Biochemist: A tyrosine sits on a strand at the heart of this site, near an arginine and a lysine. The target is large ribosomal subunit protein uL30m from Trebouxiophyceae, and the binder is a nanobody, numbered sequentially along its chain.

Target: MSAEPVRKLYITLRRSFAGTRETQRKTLESLGLRYREQTVIQNNDGCTRGAISKVKHLVEVETDQAFAARKAAEAAARAAREPIRVLHPR

Starting binder: QVQLVETGGGLVQPGGSLRLSCTASGFTVSDYDMHWVRQAPGKGLEWLSSIDEYDGYTSYADSVKGRFTISRDNAKNTLYLQMNSLQPDDTAVYFCARIGADEYHTATIYWGQGTQVTVSS

Folding the sequences together gives this model.
């Protein structure tokens, strides 16, 4: 069975860019990445993949499936300490 | 205020079917990628399905492909998961989720409260 096409890229800034060159900072800005552990959503196109390649050592890229699974696991862990169900307080 | 409310869970025999509903308020479901996930007893969360906001393209995990169908009804602002050929290992709490970007492209996620599906003879 064929893998589902990857339509969106979930790009997380994993490393500080202290000491990085201006071109790398501008590339991060073009992706919308402003702080460590921020995840941005971008279309899977050539421009985005090109930008990622310039900063690949600073970022982690996920599919929508992988991102959803990771965030679901994080939300369950937070619900044990911070109620995720509070998103619907009554 | 963004809210997601899942309904339609229940007890069903193996081989049975259920349709889950996720009614959204505070946003339009067709404007965001919408997802279904589940959590089986004693297990982590498992992604099941998504529907793309841009063109409505649907995706499924291999574990449910061919048995589950995601859809939406924009007039009712509701997301659906049709579940057929249910088996005991489909027993879980099922959640819908809205995943999208804010104005700065930062990914955000909202969850519903979940609905219990139990498949048992």
């Amino acid at each position: 069975m064929s893998a589902e096409p990857v339509r969106k890229l979930y790009i997380t800034l994993r490393r500080s860019f202290a000491g990085t060159r201006e071109t790398q900072r501008k590339t991060l800005e073009s992706l919308g990445l402003r702080y460590r552990e921020q995840t941005v959503i971008q279309n899977n196109d050539g421009c985005t993949r090109g930008a990622i390649s310039k900063v690949k050592h600073l970022v982690e890229v996920e599919t929508d499936q992988a991102f959803a699974a990771r965030k679901a696991a994080e939300a369950a862990a937070r619900a044990a300490r911070e109620p995720i169900r509070v998103l619907h307080p009554r | 205020q963004v809210q997601l409310v899942e309904t339609g869970g229940g007890l069903v025999q193996p081989g049975g079917s259920l349709r889950l509903s996720c009614t959204a308020s505070g946003f339009t479901v067709s404007d965001y990628d919408m997802h279904w996930v589940r959590q089986a007893p004693g297990k982590g969360l498992e992604w099941l399905s998504s529907i793309d906001e841009y063109d409505g393209y649907t995706s499924y995990a291999d574990s449910v492909k061919g048995r589950f169908t995601i859809s939406r009804d924009n007039a009712k602002n509701t997301l659906y998961l049709q579940m057929n050929s249910l088996q005991p290992d489909d027993t879980a709490v099922y959640f819908c989720a809205r995943i999208g970007a804010d104005e700065y492209h930062t990914a955000t996620i909202y969850w519903g409260q979940g609905t219990q599906v139990t498949v048992s003879s």

Structural biologist: That tyrosine is target Y10, and its basic neighbours are R7 and K8. Every structure and effect we discuss is computed rather than measured. Each trial builds on, and is compared with, the best design so far, the reference.

Biochemist: Does G100→I in the binder's CDR3 hurt binding?

Structural biologist: Yes, it hurts predicted binding. The glycine only grazes target I41, and with isoleucine the binder cannot be placed reliably. A branched side chain may crowd the loop or restrict its backbone. Glycine stays.

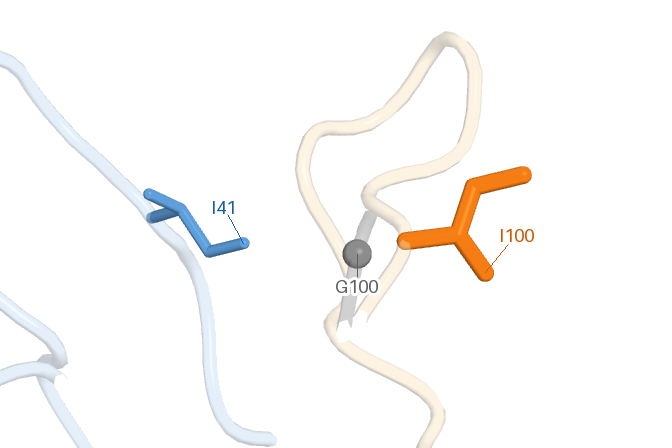
G100→I beside target I41, with the old side chain gray, the new one orange and target residues blue. Throughout, dashed lines are the polar contacts of just the one model drawn; the text counts only contacts that most of the models share.

Biochemist: True or false: with Y110→W, the binder no longer binds as well as the reference.

Structural biologist: False; it is predicted to bind better, and becomes the reference. This CDR3 tyrosine brushes target L87, whereas tryptophan has no consistent partner. Binder A101 and H105 also lose their packing and backbone hydrogen bond, respectively, with target I41. The contacts do not explain the gain.

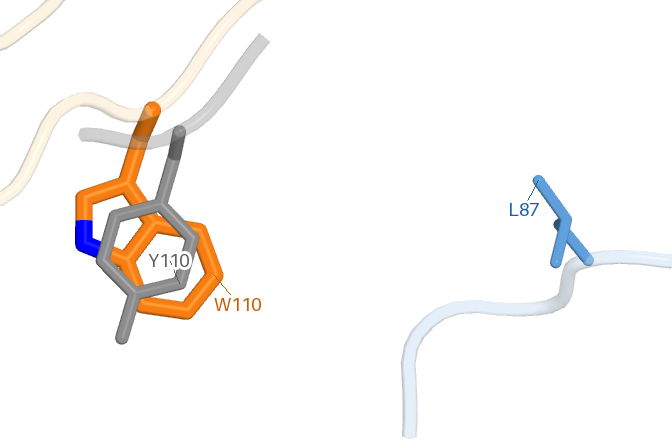
Y110→W with target L87.

Biochemist: What is the expected outcome of D33→T + D55→I + Y104→D?

Structural biologist: Probably diminished binding, so the reference stands. Binder D33 and D55 form salt bridges with target K8 and R7, respectively, and binder Y104 has a backbone hydrogen bond to target R34. The variant's placement is uncertain. Removing both acids plausibly costs attraction, though no mutation is isolated.

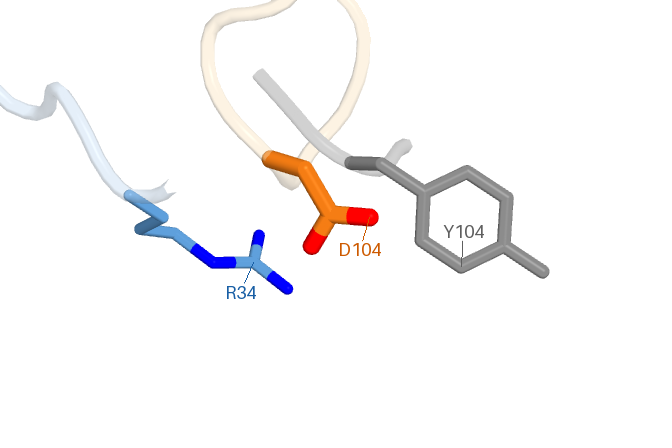
Y104→D near target R34, with the variant laid onto the earlier pose.

Biochemist: If H105→G were made, would binding suffer?

Structural biologist: No, predicted binding would improve greatly, making this the reference. Both residues merely skim target Q38, T39 and V40. The binder shifts, however, and its D33 no longer lies close to the like-charged target D64. Glycine may let CDR3 settle more comfortably.

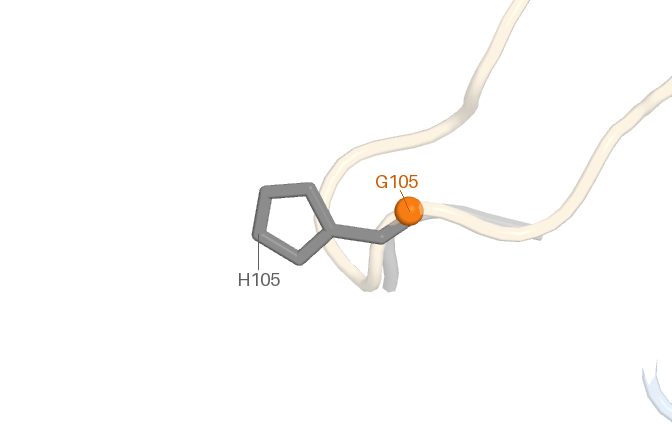
H105→G, with no target residue close enough to draw.

Biochemist: Does T108→R hurt binding?

Structural biologist: No, modelled binding is essentially unchanged. This CDR3 threonine has no persistent target contact, and arginine only just reaches target F67, apparently adding little. The reference keeps threonine.

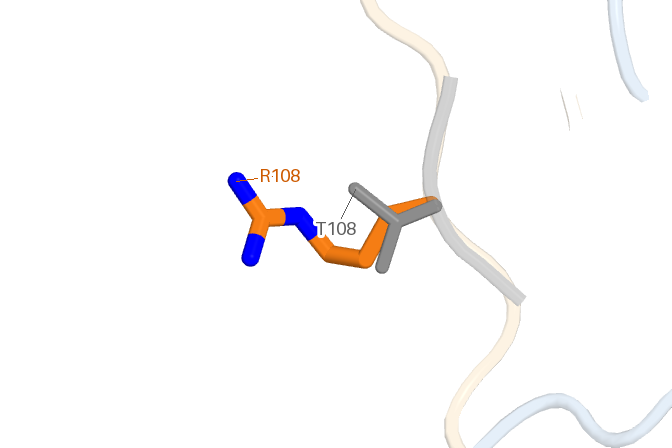
T108→R, with no target residue near enough to show.

Biochemist: True or false: I99→P leaves the binder weaker than the reference.

Structural biologist: True, it is predicted to bind far less well. Isoleucine in CDR3 rests against the rings of target Y10 and F67, while the proline variant has no dependable pose. Proline probably sacrifices that hydrophobic fit and constrains the backbone. Isoleucine stays.

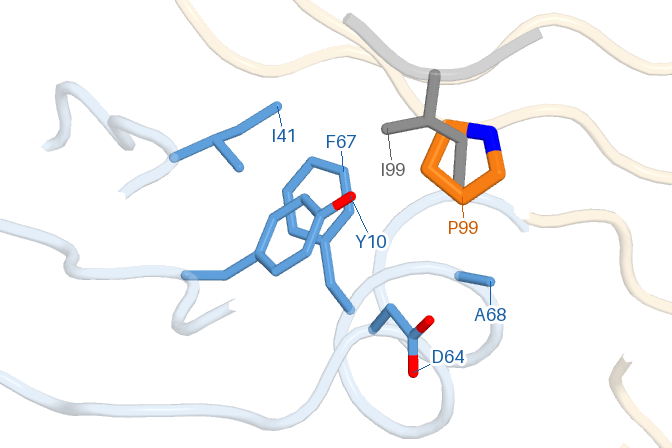
I99→P among target Y10, I41, D64, F67 and A68.

Biochemist: What should we expect from I109→E?

Structural biologist: Probably greatly diminished binding, so it is dropped. This CDR3 isoleucine lies against A68 and K71 on a target helix. Glutamate keeps the K71 packing and adds a salt bridge to it, but loses A68. Despite new contacts elsewhere, the position seems to need a hydrophobic side chain against the lysine's hydrocarbon stem.

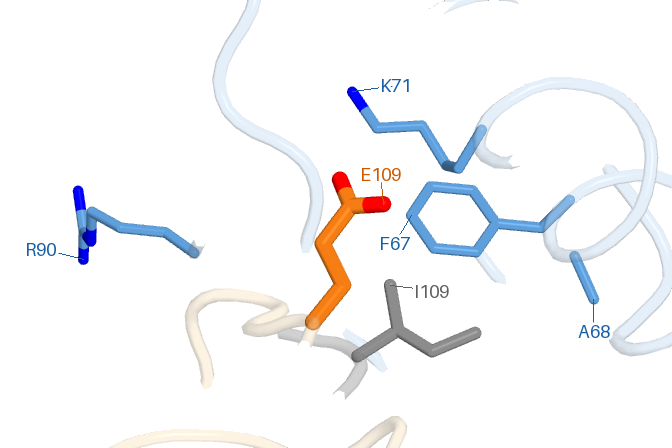
I109→E with target F67, A68, K71 and R90.

Biochemist: Would binding suffer with A107→V?

Structural biologist: Yes, severely, according to the prediction. This CDR3 alanine nestles among target Y10, T39, I41 and F67, and its backbone hydrogen-bonds to that of T39. With valine, no convincing arrangement emerges. The pocket probably lacks room for branching, and alanine stays.

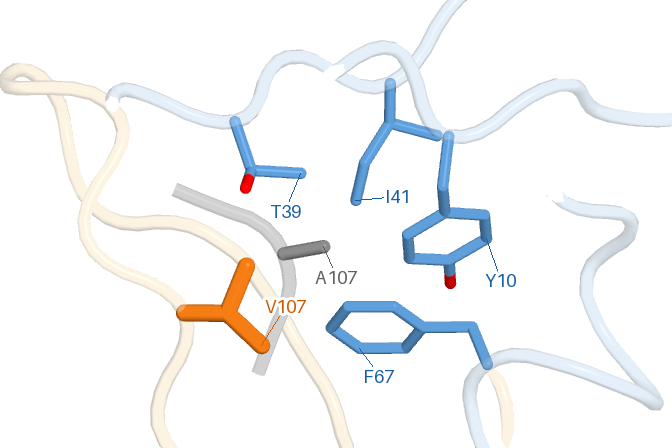
A107→V among target Y10, T39, I41 and F67.

Biochemist: Does D33→Y + Y57→Q + G100→E hurt binding?

Structural biologist: Yes, predicted binding falls sharply, and the reference holds. The mutations span all three CDRs, removing the acid paired with target K8, the ring against target P5 and R7, and the glycine beside target I41. The new complex is too uncertain to read, and any of them could contribute.

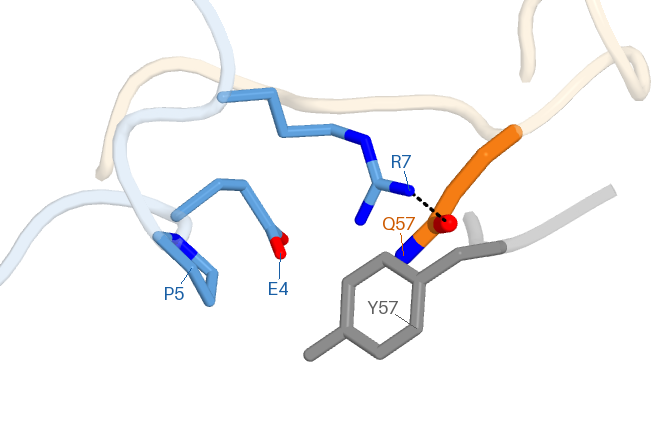
Y57→Q with target E4, P5 and R7.

Biochemist: True or false: D33→S + D52→Y + G100→E weakens binding.

Structural biologist: True, computed binding is far weaker, so none is kept. Binder S33 scarcely reaches target K8. Binder Y52 lies against target R7, K8 and D64 and hydrogen-bonds to D64, but both aspartates' salt bridges, to K8 and R7, are gone. Packing may not replace charge pairing here, although binder E100, still just grazing target I41, could share the blame.

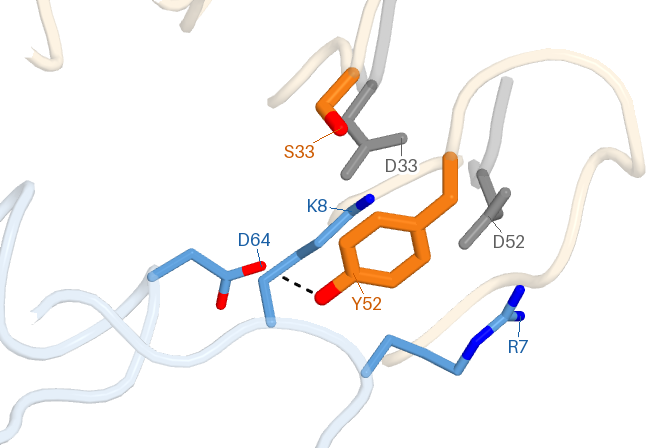
D52→Y + D33→S with target R7, K8 and D64.

Biochemist: What is the expected outcome of D33→T + G100→S + T106→I?

Structural biologist: Probably much weaker binding, leaving the reference unchanged. Binder T106 touches and hydrogen-bonds to target Q38, and isoleucine lacks its hydroxyl. The charge facing target K8 and the glycine near target I41 also go. Without a trustworthy pose or separate variants, the causes remain entangled.

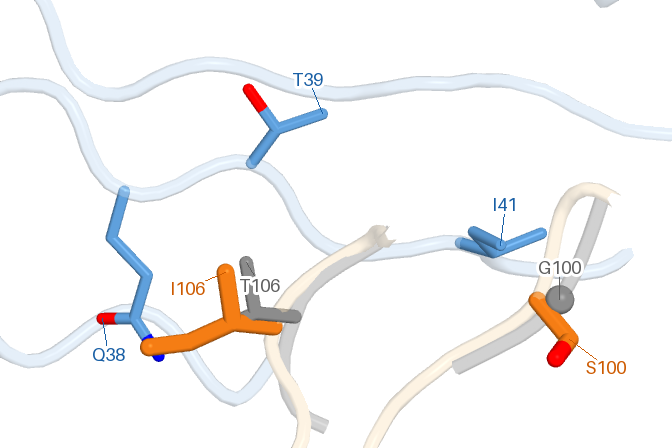
T106→I + G100→S with target Q38, T39 and I41.

Biochemist: If D33→E + Y57→F + I109→V were made, would binding suffer?

Structural biologist: Yes, predicted binding would suffer, so the set is dropped. Binder E33 keeps the bridge to target K8 and hydrogen-bonds to target Y10, but approaches the target's acidic D64. Binder F57 still covers target P5 and R7, while binder V109 keeps target K71 and trades A68 for F67. Binder S59 loses its packing against target E4. No single cause stands out.

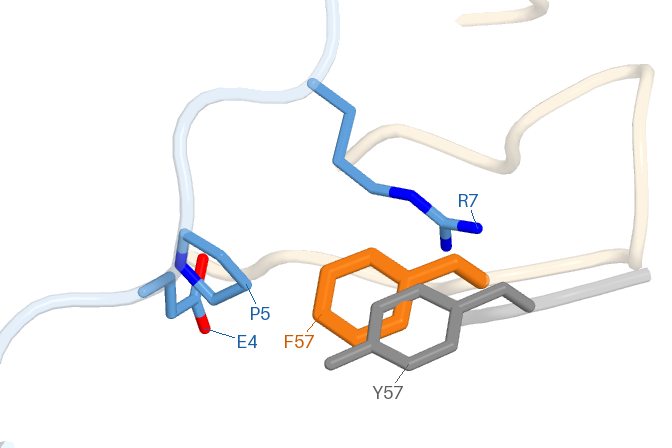
Y57→F with target E4, P5 and R7.

Biochemist: Does D33→E + D52→E + T108→R hurt binding?

Structural biologist: No, it is predicted to help, and all three enter the reference. Binder E33 and E52 retain the salt bridges to target K8 and R7 and now also pack against those partners. E33 gains a hydrogen bond to target Y10, despite nearby target D64. Binder R108 only brushes target F67 and is neutral alone, so the longer acids plausibly help, though neither is isolated.

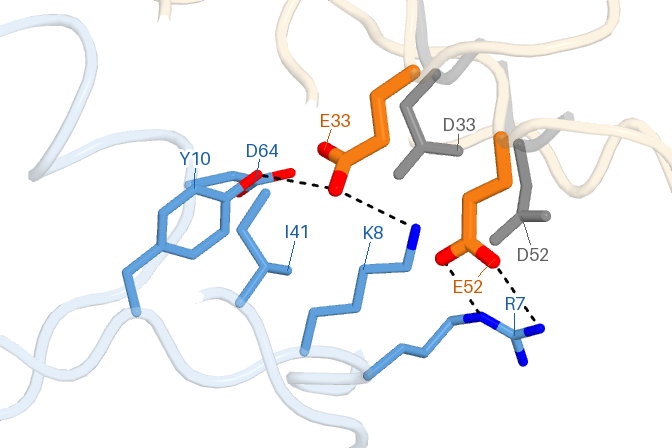
D33→E + D52→E with target R7, K8, Y10, I41 and D64.

Biochemist: True or false: with A107→H, the binder falls short of the reference.

Structural biologist: True, by a wide predicted margin, so alanine remains. Its methyl group fits among target Y10, T39, I41 and F67, whereas histidine leaves the binder without a reliable placement. As with valine, the likely problem is size.

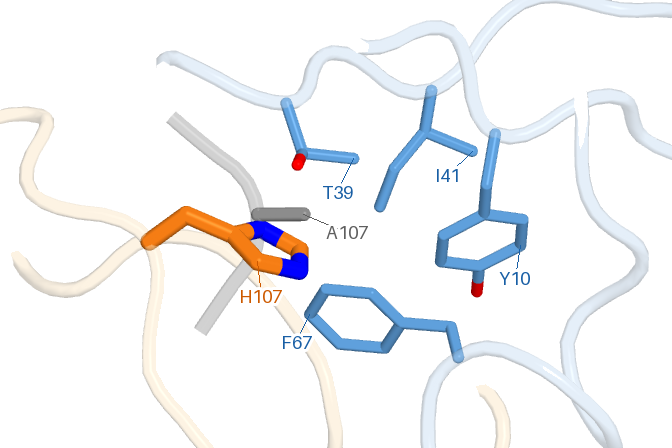
A107→H among target Y10, T39, I41 and F67, with the variant laid onto the earlier pose.

Biochemist: What is expected of Y57→S?

Structural biologist: Probably a large loss of binding, so tyrosine stays. Its ring in CDR2 lies against target R7, where serine offers a hydrogen bond instead. Binder E52 loses its bridge to R7 and nears target D64, while binder S59 and K65 lose their packing and salt bridge with target E4. The ring may hold the arginine in place for its partners.

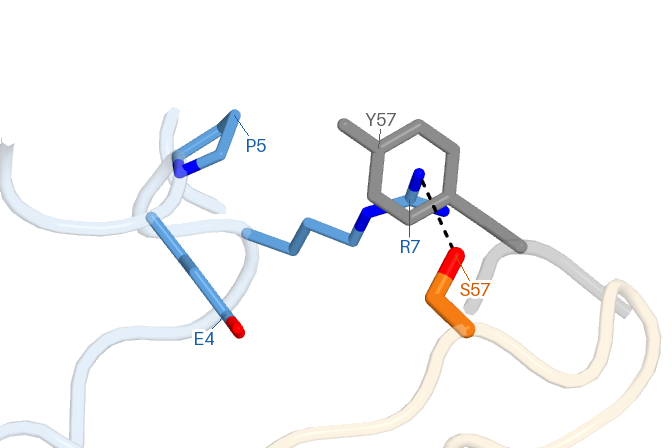
Y57→S with target E4, P5 and R7.

Biochemist: Would binding suffer with E52→P + Y57→G + I99→Y?

Structural biologist: Yes, modelled binding would suffer badly, and the reference stands. Target R7 loses both an acidic partner and an aromatic neighbour, and a bulkier residue replaces the isoleucine against target Y10 and F67. The resulting pose is unreliable, and each mutation is a plausible cause.

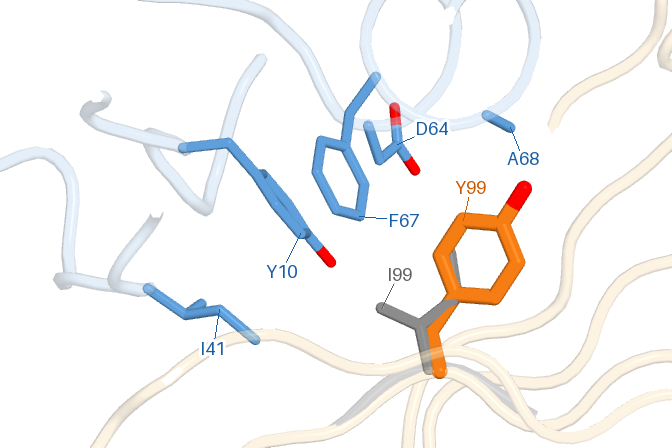
I99→Y among target Y10, I41, D64, F67 and A68.

Biochemist: Does E33→N + E53→D + A101→P hurt binding?

Structural biologist: Yes, predicted binding drops steeply, so none carries forward. Binder N33 hydrogen-bonds to target Y10 and D64 but has no salt bridge to K8, while binder D53 preserves its own. Binder P101 now rests on target T39 and I41, where alanine only grazes I41. The pose shifts, and binder I99 leaves target Y10 while gaining A68 and K71. The lost charge pair and packing may outweigh the additions.

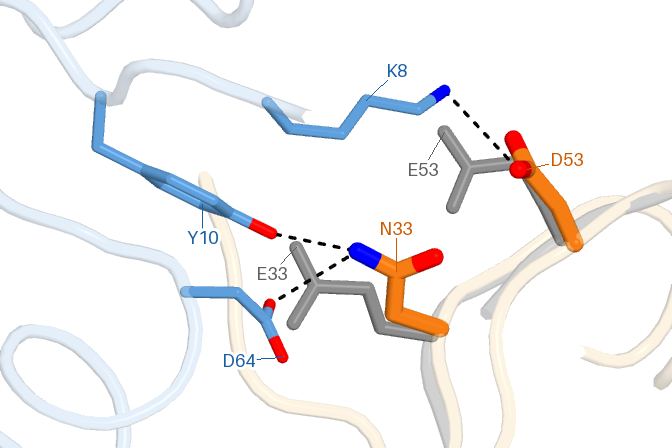
E33→N + E53→D with target K8, Y10 and D64, the old binder laid onto the new pose.

Biochemist: Which design ranks best overall?

Structural biologist: The one carrying D33→E + D52→E + H105→G + T108→R + Y110→W. Its interface is confidently modelled, and its predicted binding is far better than the starting binder's.

Final binder: QVQLVETGGGLVQPGGSLRLSCTASGFTVSDYEMHWVRQAPGKGLEWLSSIEEYDGYTSYADSVKGRFTISRDNAKNTLYLQMNSLQPDDTAVYFCARIGADEYGTARIWWGQGTQVTVSS

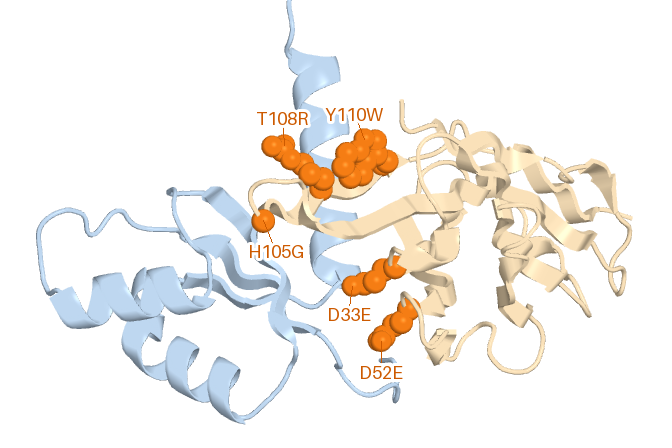
The whole final complex, with the target pale blue, the binder pale orange and side chains that differ from the start as orange spheres.

Biochemist: What does this target want from a binder?

Structural biologist: The predictions favor acids around its basic pair: binder E33 and E53 at target K8, and binder E52 and D55 at target R7, with the ring of binder Y57 alongside. They favor a closely fitted hydrophobic CDR3, with binder I99 against target Y10 and F67, binder I109 along the helix, and a small alanine at binder 107. Binder T106 adds a hydrogen bond to target Q38, and the framework supports the interface at target E4, Q65 and A72. Glycine at binder 105 and tryptophan at 110 are favored despite little direct contact.

On the binder, the predictions argue against enlarging A107, placing proline at 99, isoleucine at 100 or glutamate at 109, and shrinking Y57 to serine. Every variant lacking an acid at binder 33 also ranks lower, though always alongside other mutations. A new salt bridge or hydrogen bond seems a poor trade here when it costs well-fitted packing.